Researcher: How can a binder grip a surface that mixes charged and greasy side chains, when burying either carelessly has a cost? The target is a CASTOR ACT domain-containing protein from Archaeoglobales, possibly just one domain of it, and the binder is a nanobody.

Target: MIEFVGEEIEIHPERFAVVKLRSLPDVNYVAVVRNKYYEVVMPEKELVKLEKFVECETGYRLITLDINVPLDVVGYISKVSSALANAKVPILILSLYTDRILVKEEFLDKALSVLKELGFKVRR

Starting binder: QVQLVESGGGLVRTGGSLRLSCAASGSPSDIEVVKWYRQAPGLQREWIATILSTGLTGYASSVEGRFTGSRENEETVYLYLNNLEPEDTAVYYCEVPFKGQRRFYWGQGTQVTVSS

Predicted complex (target, then binder):
């Protein structure tokens, strides 16, 4: 059984946008996925640098999960994502070396309640 | 049905000023990003400004220093056009994505005419 007692989360103060672009711009972004288009996660403030985008969804908050467990532990992110899904919190997961979650601003408080019930502590 | 209404255009002399507005109508919605474009006769549409819900703004070099965007409320954004020149004559459009939607909408535009 995986418990997150003593593990911290960081709530980033900025709002983020998820943007679909035909080309990868010179902006300050936190994630890029290449499919038919470039799917980019960036601070909302970076949107003023873009002349056009194919799609744009704003109002995201970024949560970093400061998890200190071995990378081969099974069921790790599944427990987090399942708890959020059970609470009807839509999320986007950005999990490479650092586990990060995007939630819409209106779901932030509920997301934090779920994460605290799992044992996470909010880093101030 | 969602409609965008641009207004505030008109006839003004060189050096004059106008205030354009971009408002959503037909349903309640939050305006998160407003982009302004203009189209002069026989030319392609030109991006001129972006205004975010936070009040942050970005401008094309052709209008920077003369045009100022501001957010009025969740449904209305203004674009102040100062020191207007005949070359600013165009139909001005706003483009918005509505909250919870992934498509952009354009209004009918508002005519700005700058005489010498």
């Amino acid at each position: 059984m995986i418990e997150f007692v003593g593990e911290e989360i960081e709530i980033h103060p900025e709002r983020f946008a998820v943007v679909k672009l035909r080309s990868l711009p010179d902006v300050n972004y936190v994630a890029v996925v290449r499919n038919k288009y470039y799917e980019v996660v960036m601070p909302e403030k970076e949107l003023v640098k873009l002349e056009k985008f194919v799609e744009c969804e704003t109002g995201y908050r970024l949560i970093t999960l400061d998890i200190n467990v071995p990378l081969d532990v099974v069921g790790y992110i599944s427990k987090v994502s399942s708890a959020l899904a059970n609470a009807k919190v839509p999320i986007l997961i950005l999990s490479l070396y650092t586990d990060r979650i995007l939630v819409k601003e209106e779901f932030l408080d509920k997301a934090l309640s779920v994460l605290k019930e799992l044992g996470f502590k909010v880093r101030r | 049905q969602v409609q965008l209404v641009e207004s505030g255009g008109g006839l003004v002399r060189t050096g004059g000023s106008l205030r354009l507005s971009c408002a959503a109508s037909g349903s309640p919605s939050d305006i998160e990003v407003v982009k302004w474009y203009r189209q002069a006769p026989g030319l392609q549409r030109e991006w001129i400004a972006t205004i975010l819900s936070t009040g942050l703004t970005g401008y094309a070099s052709s209008v920077e220093g003369r045009f100022t965007g501001s957010r009025e409320n969740e449904e209305t954004v203004y674009l102040y056009l100062n020191n207007l020149e005949p070359e600013d004559t165009a139909v001005y459009y706003c483009e918005v994505p509505f909250k919870g939607q992934r498509r952009f909408y354009w209004g009918q535009g508002t005519q700005v005419t700058v005489s010498s």

Modeller: Every structure and binding effect here comes from calculation rather than experiment. Numbering runs sequentially along each chain, without an antibody scheme. Each round is compared with the baseline, the best design so far.

Researcher: The starting binder has no reliable pose, so its contacts are unknown. Would T50N, in CDR2, make a stronger or weaker candidate?

Modeller: Weaker, the prediction suggests. Asparagine is more polar and lacks threonine's methyl group, but with the pose still unsettled, no contact explains the drop.

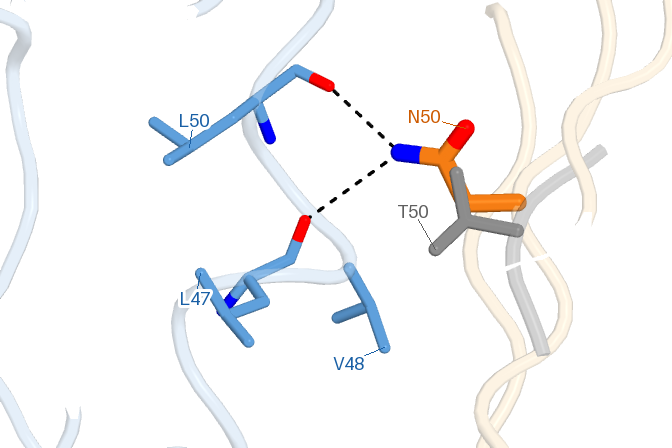
T50N near target Leu47, Val48 and Leu50, with the old side chain gray, the new one orange and target residues blue. In every panel, a dashed line is a polar contact in that particular model; a bond that most other predictions lack is treated as absent in the text.

Researcher: Would you expect G58N, also in CDR2, to loosen the hold?

Modeller: Yes, the predicted hold loosens. Glycine's small size or flexibility may matter, though neither design docks convincingly.

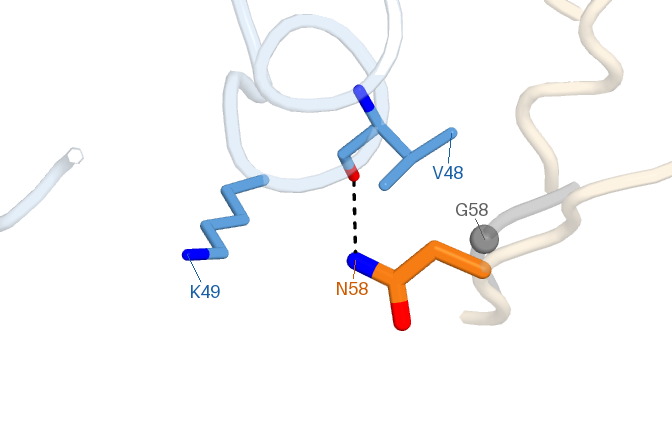
G58N near target Val48 and Lys49.

Researcher: Does L52F, putting a ring into CDR2, raise, lower or preserve binding?

Modeller: It lowers predicted binding. There is still no dependable pose to explain why, and the starting design remains the baseline.

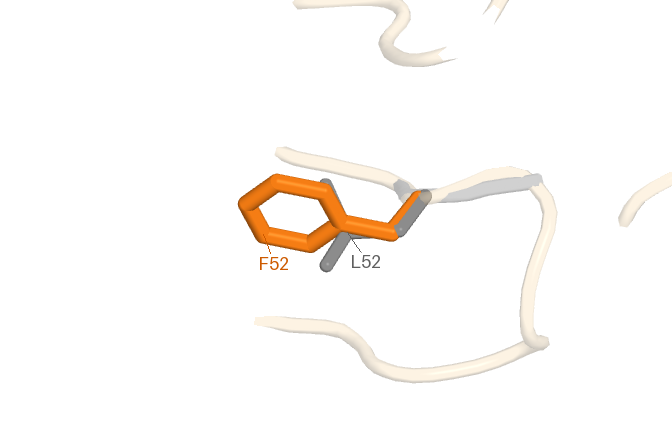
L52F, with the old binder laid onto the new pose and no target residue close enough to draw.

Researcher: What happens with E32D/R102K, which keeps both charges while altering CDR1 and CDR3?

Modeller: Binding probably improves, and a pose emerges. Binder Asp32 hydrogen-bonds to and packs against target Thr58, while binder Lys102 grazes target Lys20 and Glu55. The shorter acid may position its carboxylate better, but neither substitution is isolated. Both enter the baseline.

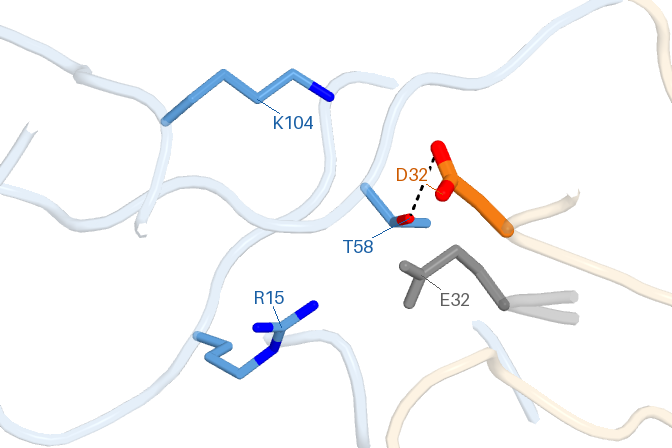
E32D near target Arg15, Thr58 and Lys104.

Researcher: Binder Leu56, in CDR2, rests against Glu44, Lys45 and Val48 on a target helix. Is L56S a weaker or stronger partner?

Modeller: Much weaker, it appears, with no trustworthy pose. Serine is probably too small and polar to cover the valine and the hydrocarbon stems of its charged neighbours.

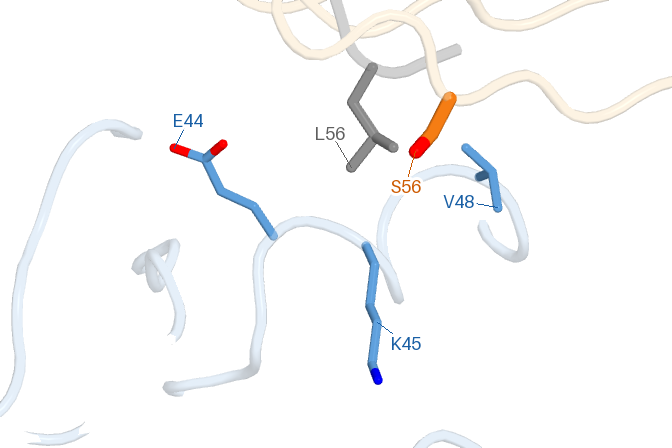
L56S beside target Glu44, Lys45 and Val48.

Researcher: In CDR1, Asp32 bonds to target Thr58, while Val33 brushes target Leu47, Phe53, Cys56 and Thr58. Would D32N/V33S be a stronger or weaker candidate?

Modeller: Far weaker in the prediction, and the pose dissolves. Losing the charge, the greasy valine or both could be responsible.

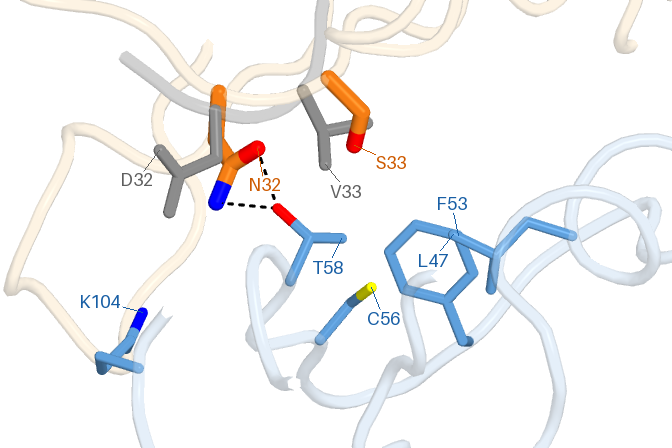
D32N/V33S near target Leu47, Phe53, Cys56, Thr58 and Lys104.

Researcher: Pro97, in CDR3, lies against target Phe53. Would you expect P97W to loosen the hold?

Modeller: No, the modelled hold tightens, and Trp97 joins the baseline. It spreads across target Phe53, Val54, Glu55 and Cys56 and hydrogen-bonds to the Cys56 backbone. A broad ring bearing a hydrogen-bond donor seems suited to this exposed strand.

Elsewhere, binder Val33 settles against target Phe53, binder Lys35 bonds to the target Leu50 backbone, and binder Thr54 bonds to target Glu44. Binder Lys99 also escapes the like charge of target Lys104.

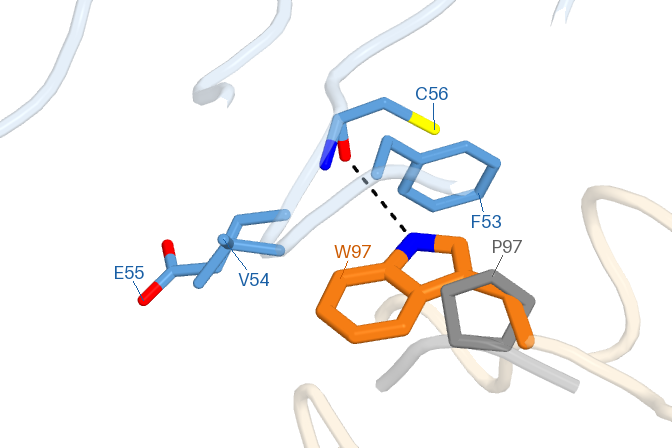
P97W beside target Phe53, Val54, Glu55 and Cys56.

Researcher: Binder Leu52 contacts target Glu44, Leu47 and Val48. Does L52M raise, lower or preserve binding?

Modeller: It raises predicted binding and is carried forward. Met52 keeps those contacts and reaches target Thr58, plausibly because its chain is longer and more pliable. Binder Trp47 now leans on target Lys49, and binder Lys102 forms a salt bridge with target Glu57. The binder gives up its Thr54 bond and Trp97's contact with target Val54.

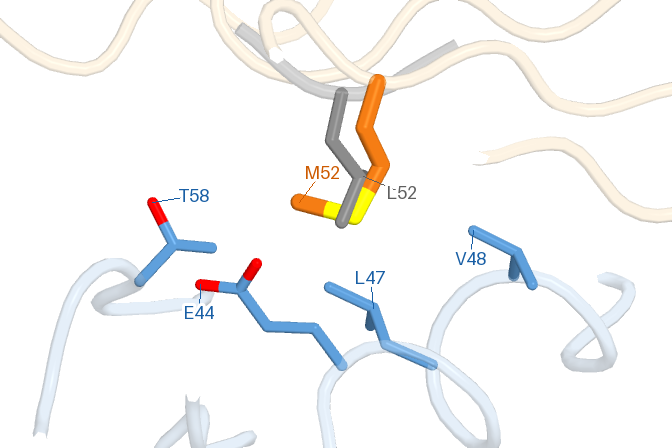
L52M among target Glu44, Leu47, Val48 and Thr58.

Researcher: Met52 and Leu56 together cover the target helix at Glu44, Lys45, Leu47 and Val48. What happens with M52Y/L56M?

Modeller: Binding probably deteriorates sharply, and no convincing pose survives. A rigid ring may fit poorly at 52, consistent with the earlier phenylalanine, but Met56 could share the blame.

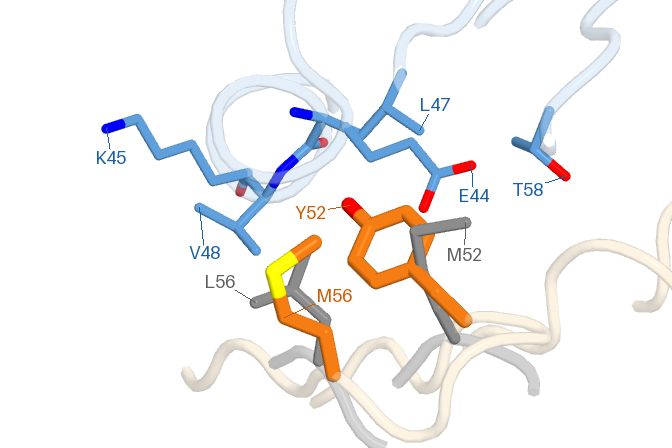
M52Y/L56M near target Glu44, Lys45, Leu47, Val48 and Thr58.

Researcher: Pro28, in CDR1, makes no lasting target contact. Is P28G a weaker or stronger partner?

Modeller: Weaker, it appears. Gly28 makes none either, yet binder Lys35 loses its bond to the target Leu50 backbone. Proline may stiffen the loop in a useful shape.

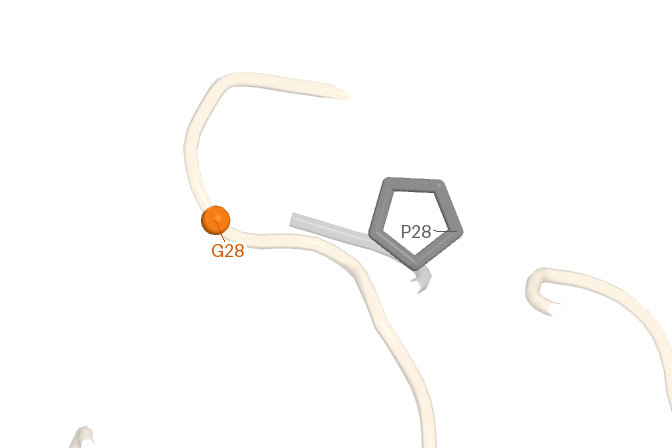
P28G, with the old binder laid onto the new pose and no target residue near enough to show.

Researcher: Binder Val34 also stays clear of the target. Would V34A be a stronger or weaker candidate?

Modeller: Weaker, by the prediction. Ala34 stays clear too, but binder Val33, Trp47 and Leu56 lose their packing on target Phe53, Lys49 and Val48, respectively. Valine's bulk perhaps supports the binding face from within.

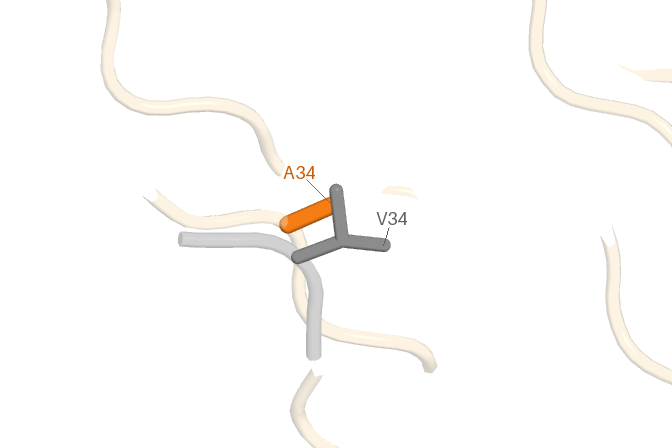
V34A, with no target residue close enough to draw.

Researcher: Binder Lys102 pairs with target Glu57. Would you expect K102L to loosen the hold?

Modeller: Yes, it is expected to loosen. Leucine cannot form the salt bridge and only skims target Glu55 and Cys56. Binder Lys35 gains contact with target Phe53, but the same packing disappears as with V34A. A positive charge seems to suit this acidic strand better.

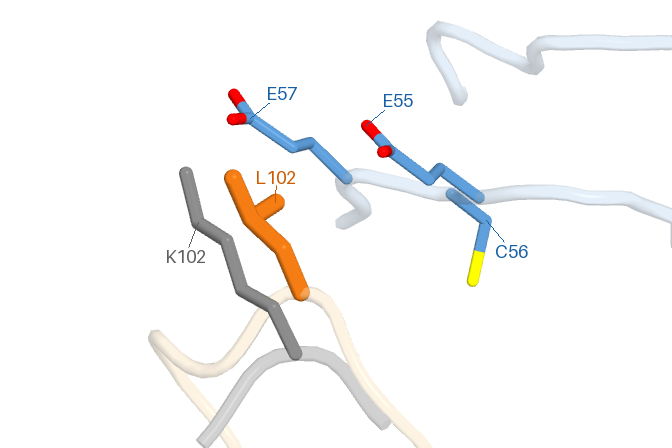
K102L near target Glu55, Cys56 and Glu57.

Researcher: Binder Lys35 hydrogen-bonds to the backbone of target Leu50 and Glu51. Does K35Y raise, lower or preserve binding?

Modeller: It greatly lowers predicted binding. Tyr35 packs against target Glu51 and Phe53, while target Lys52 gains a salt bridge from binder Glu95 and packing from binder Phe104. However, the backbone bonds vanish, and binder Trp47, Met52 and Leu56 lose contact with target Lys49, Thr58 and Glu44, respectively. Lysine's ammonium group probably anchors the loop's carbonyls in a way the new contacts cannot replace.

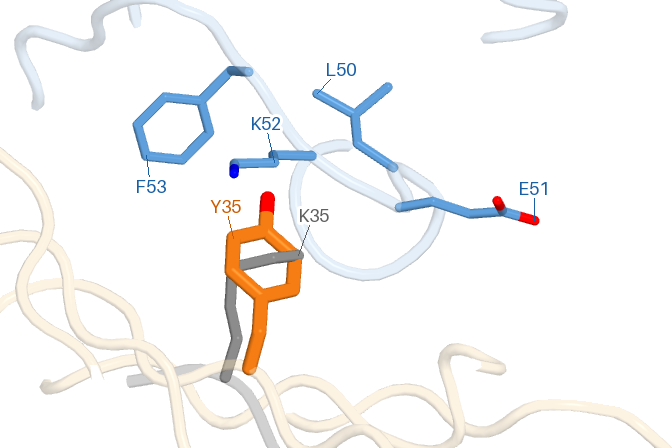
K35Y beside target Leu50, Glu51, Lys52 and Phe53.

Researcher: Binder Asp32 and Lys102 engage target Thr58 and Glu57. What happens with D32W/K102T?

Modeller: Binding probably falls steeply, leaving the pose uncertain. Tryptophan may crowd Thr58, and threonine cannot supply the salt bridge, but their effects are inseparable here.

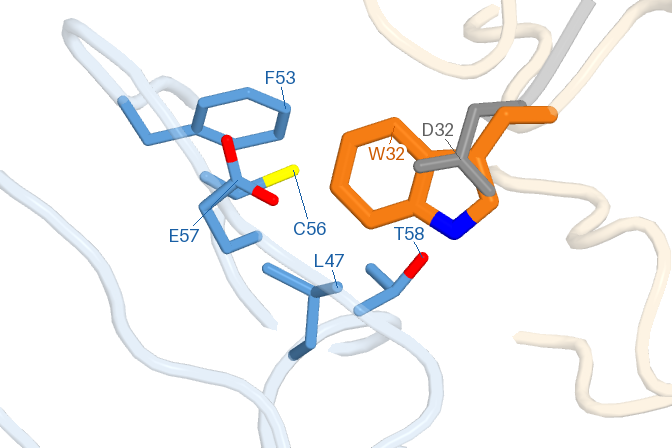
D32W, laid onto the earlier design's pose, near target Leu47, Phe53, Cys56, Glu57 and Thr58.

Researcher: Binder Leu56 still covers target Glu44, Lys45 and Val48. Is L56G a weaker or stronger partner?

Modeller: Much weaker, it appears, and it no longer docks reliably. Glycine fares like serine, suggesting that this position needs hydrocarbon bulk against the helix.

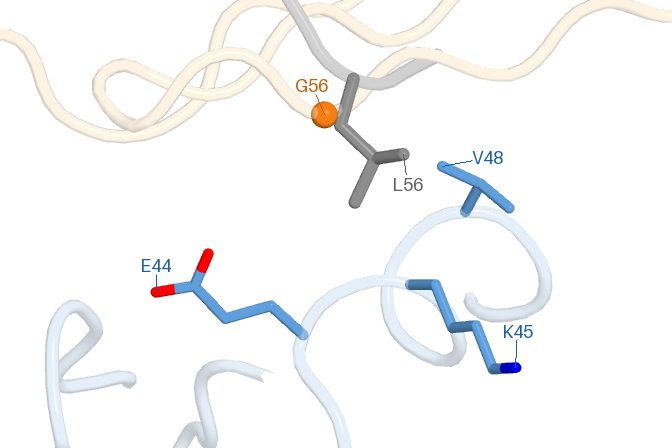
L56G beside target Glu44, Lys45 and Val48.

Researcher: Binder Thr50 presses on target Val48, which binder Gly58 just grazes. Would T50D/G58R be a stronger or weaker candidate?

Modeller: Far weaker, the prediction indicates, with no stable pose. Charges beside that valine could be costly to strip of water, and arginine may lack room. Asparagine was also unfavorable at each position.

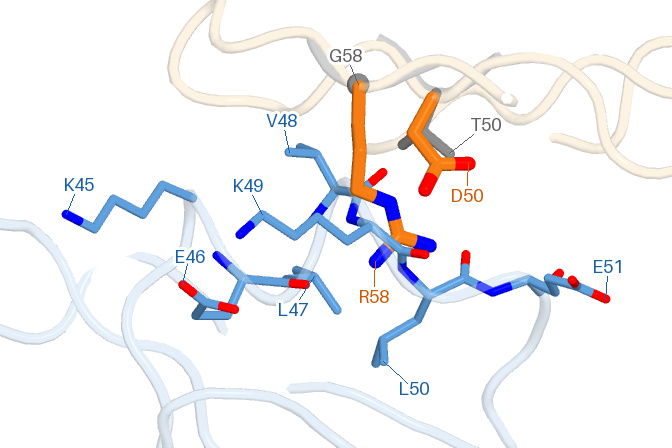
T50D/G58R, laid onto the earlier design's pose, along target Lys45 through Glu51.

Researcher: Thr50 touches target Val48, and Phe104, in CDR3, lies against target Phe53. Would you expect T50D/F104T to loosen the hold?

Modeller: Yes, the predicted hold loosens greatly and the pose is lost. Asp50 is common to two large drops, making it suspect, but it never appears alone, and removing the aromatic contact could also hurt.

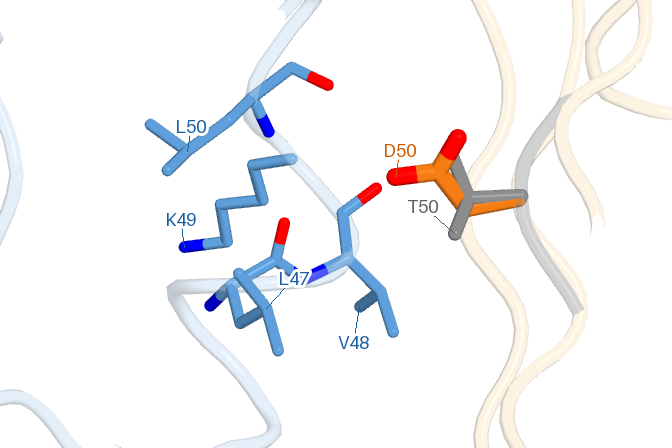
T50D, laid onto the earlier design's pose, near target Leu47, Val48, Lys49 and Leu50.

Researcher: Which design comes out best, and what does this target want?

Modeller: The best is E32D/L52M/P97W/R102K, predicted to bind far better than the start, with moderate confidence in its interface.

Final binder: QVQLVESGGGLVRTGGSLRLSCAASGSPSDIDVVKWYRQAPGLQREWIATIMSTGLTGYASSVEGRFTGSRENEETVYLYLNNLEPEDTAVYYCEVWFKGQKRFYWGQGTQVTVSS

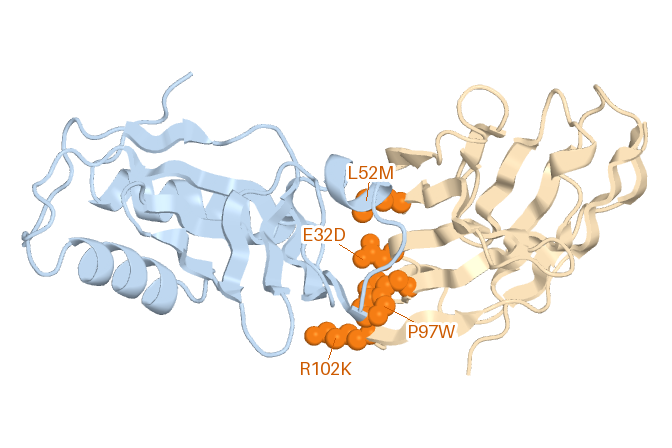
The whole final complex, with the target pale blue, the binder pale orange and side chains differing from the start as orange spheres.

Modeller: The predictions favor nonpolar cover over two patches. Binder Met52 and Leu56, alongside Thr50, cover the helix around target Val48. Binder Trp97, Val33 and Phe104 gather around target Phe53, with Trp97 also bonding to the adjoining strand's backbone.

Polar partners complete the modelled interface. Binder Lys35 and framework Tyr37 bond to the target backbone around Glu51, where framework Trp47 packs. Binder Asp32 meets target Thr58, and binder Lys102 pairs with target Glu57.

The predictions favor keeping binder Pro28 and Val34 as likely supports, and Gly58 small. They argue against shrinking Leu56, trading Lys35 for a ring or Lys102 for an uncharged residue and, more tentatively, placing a ring at binder position 52 or extra polarity at 50.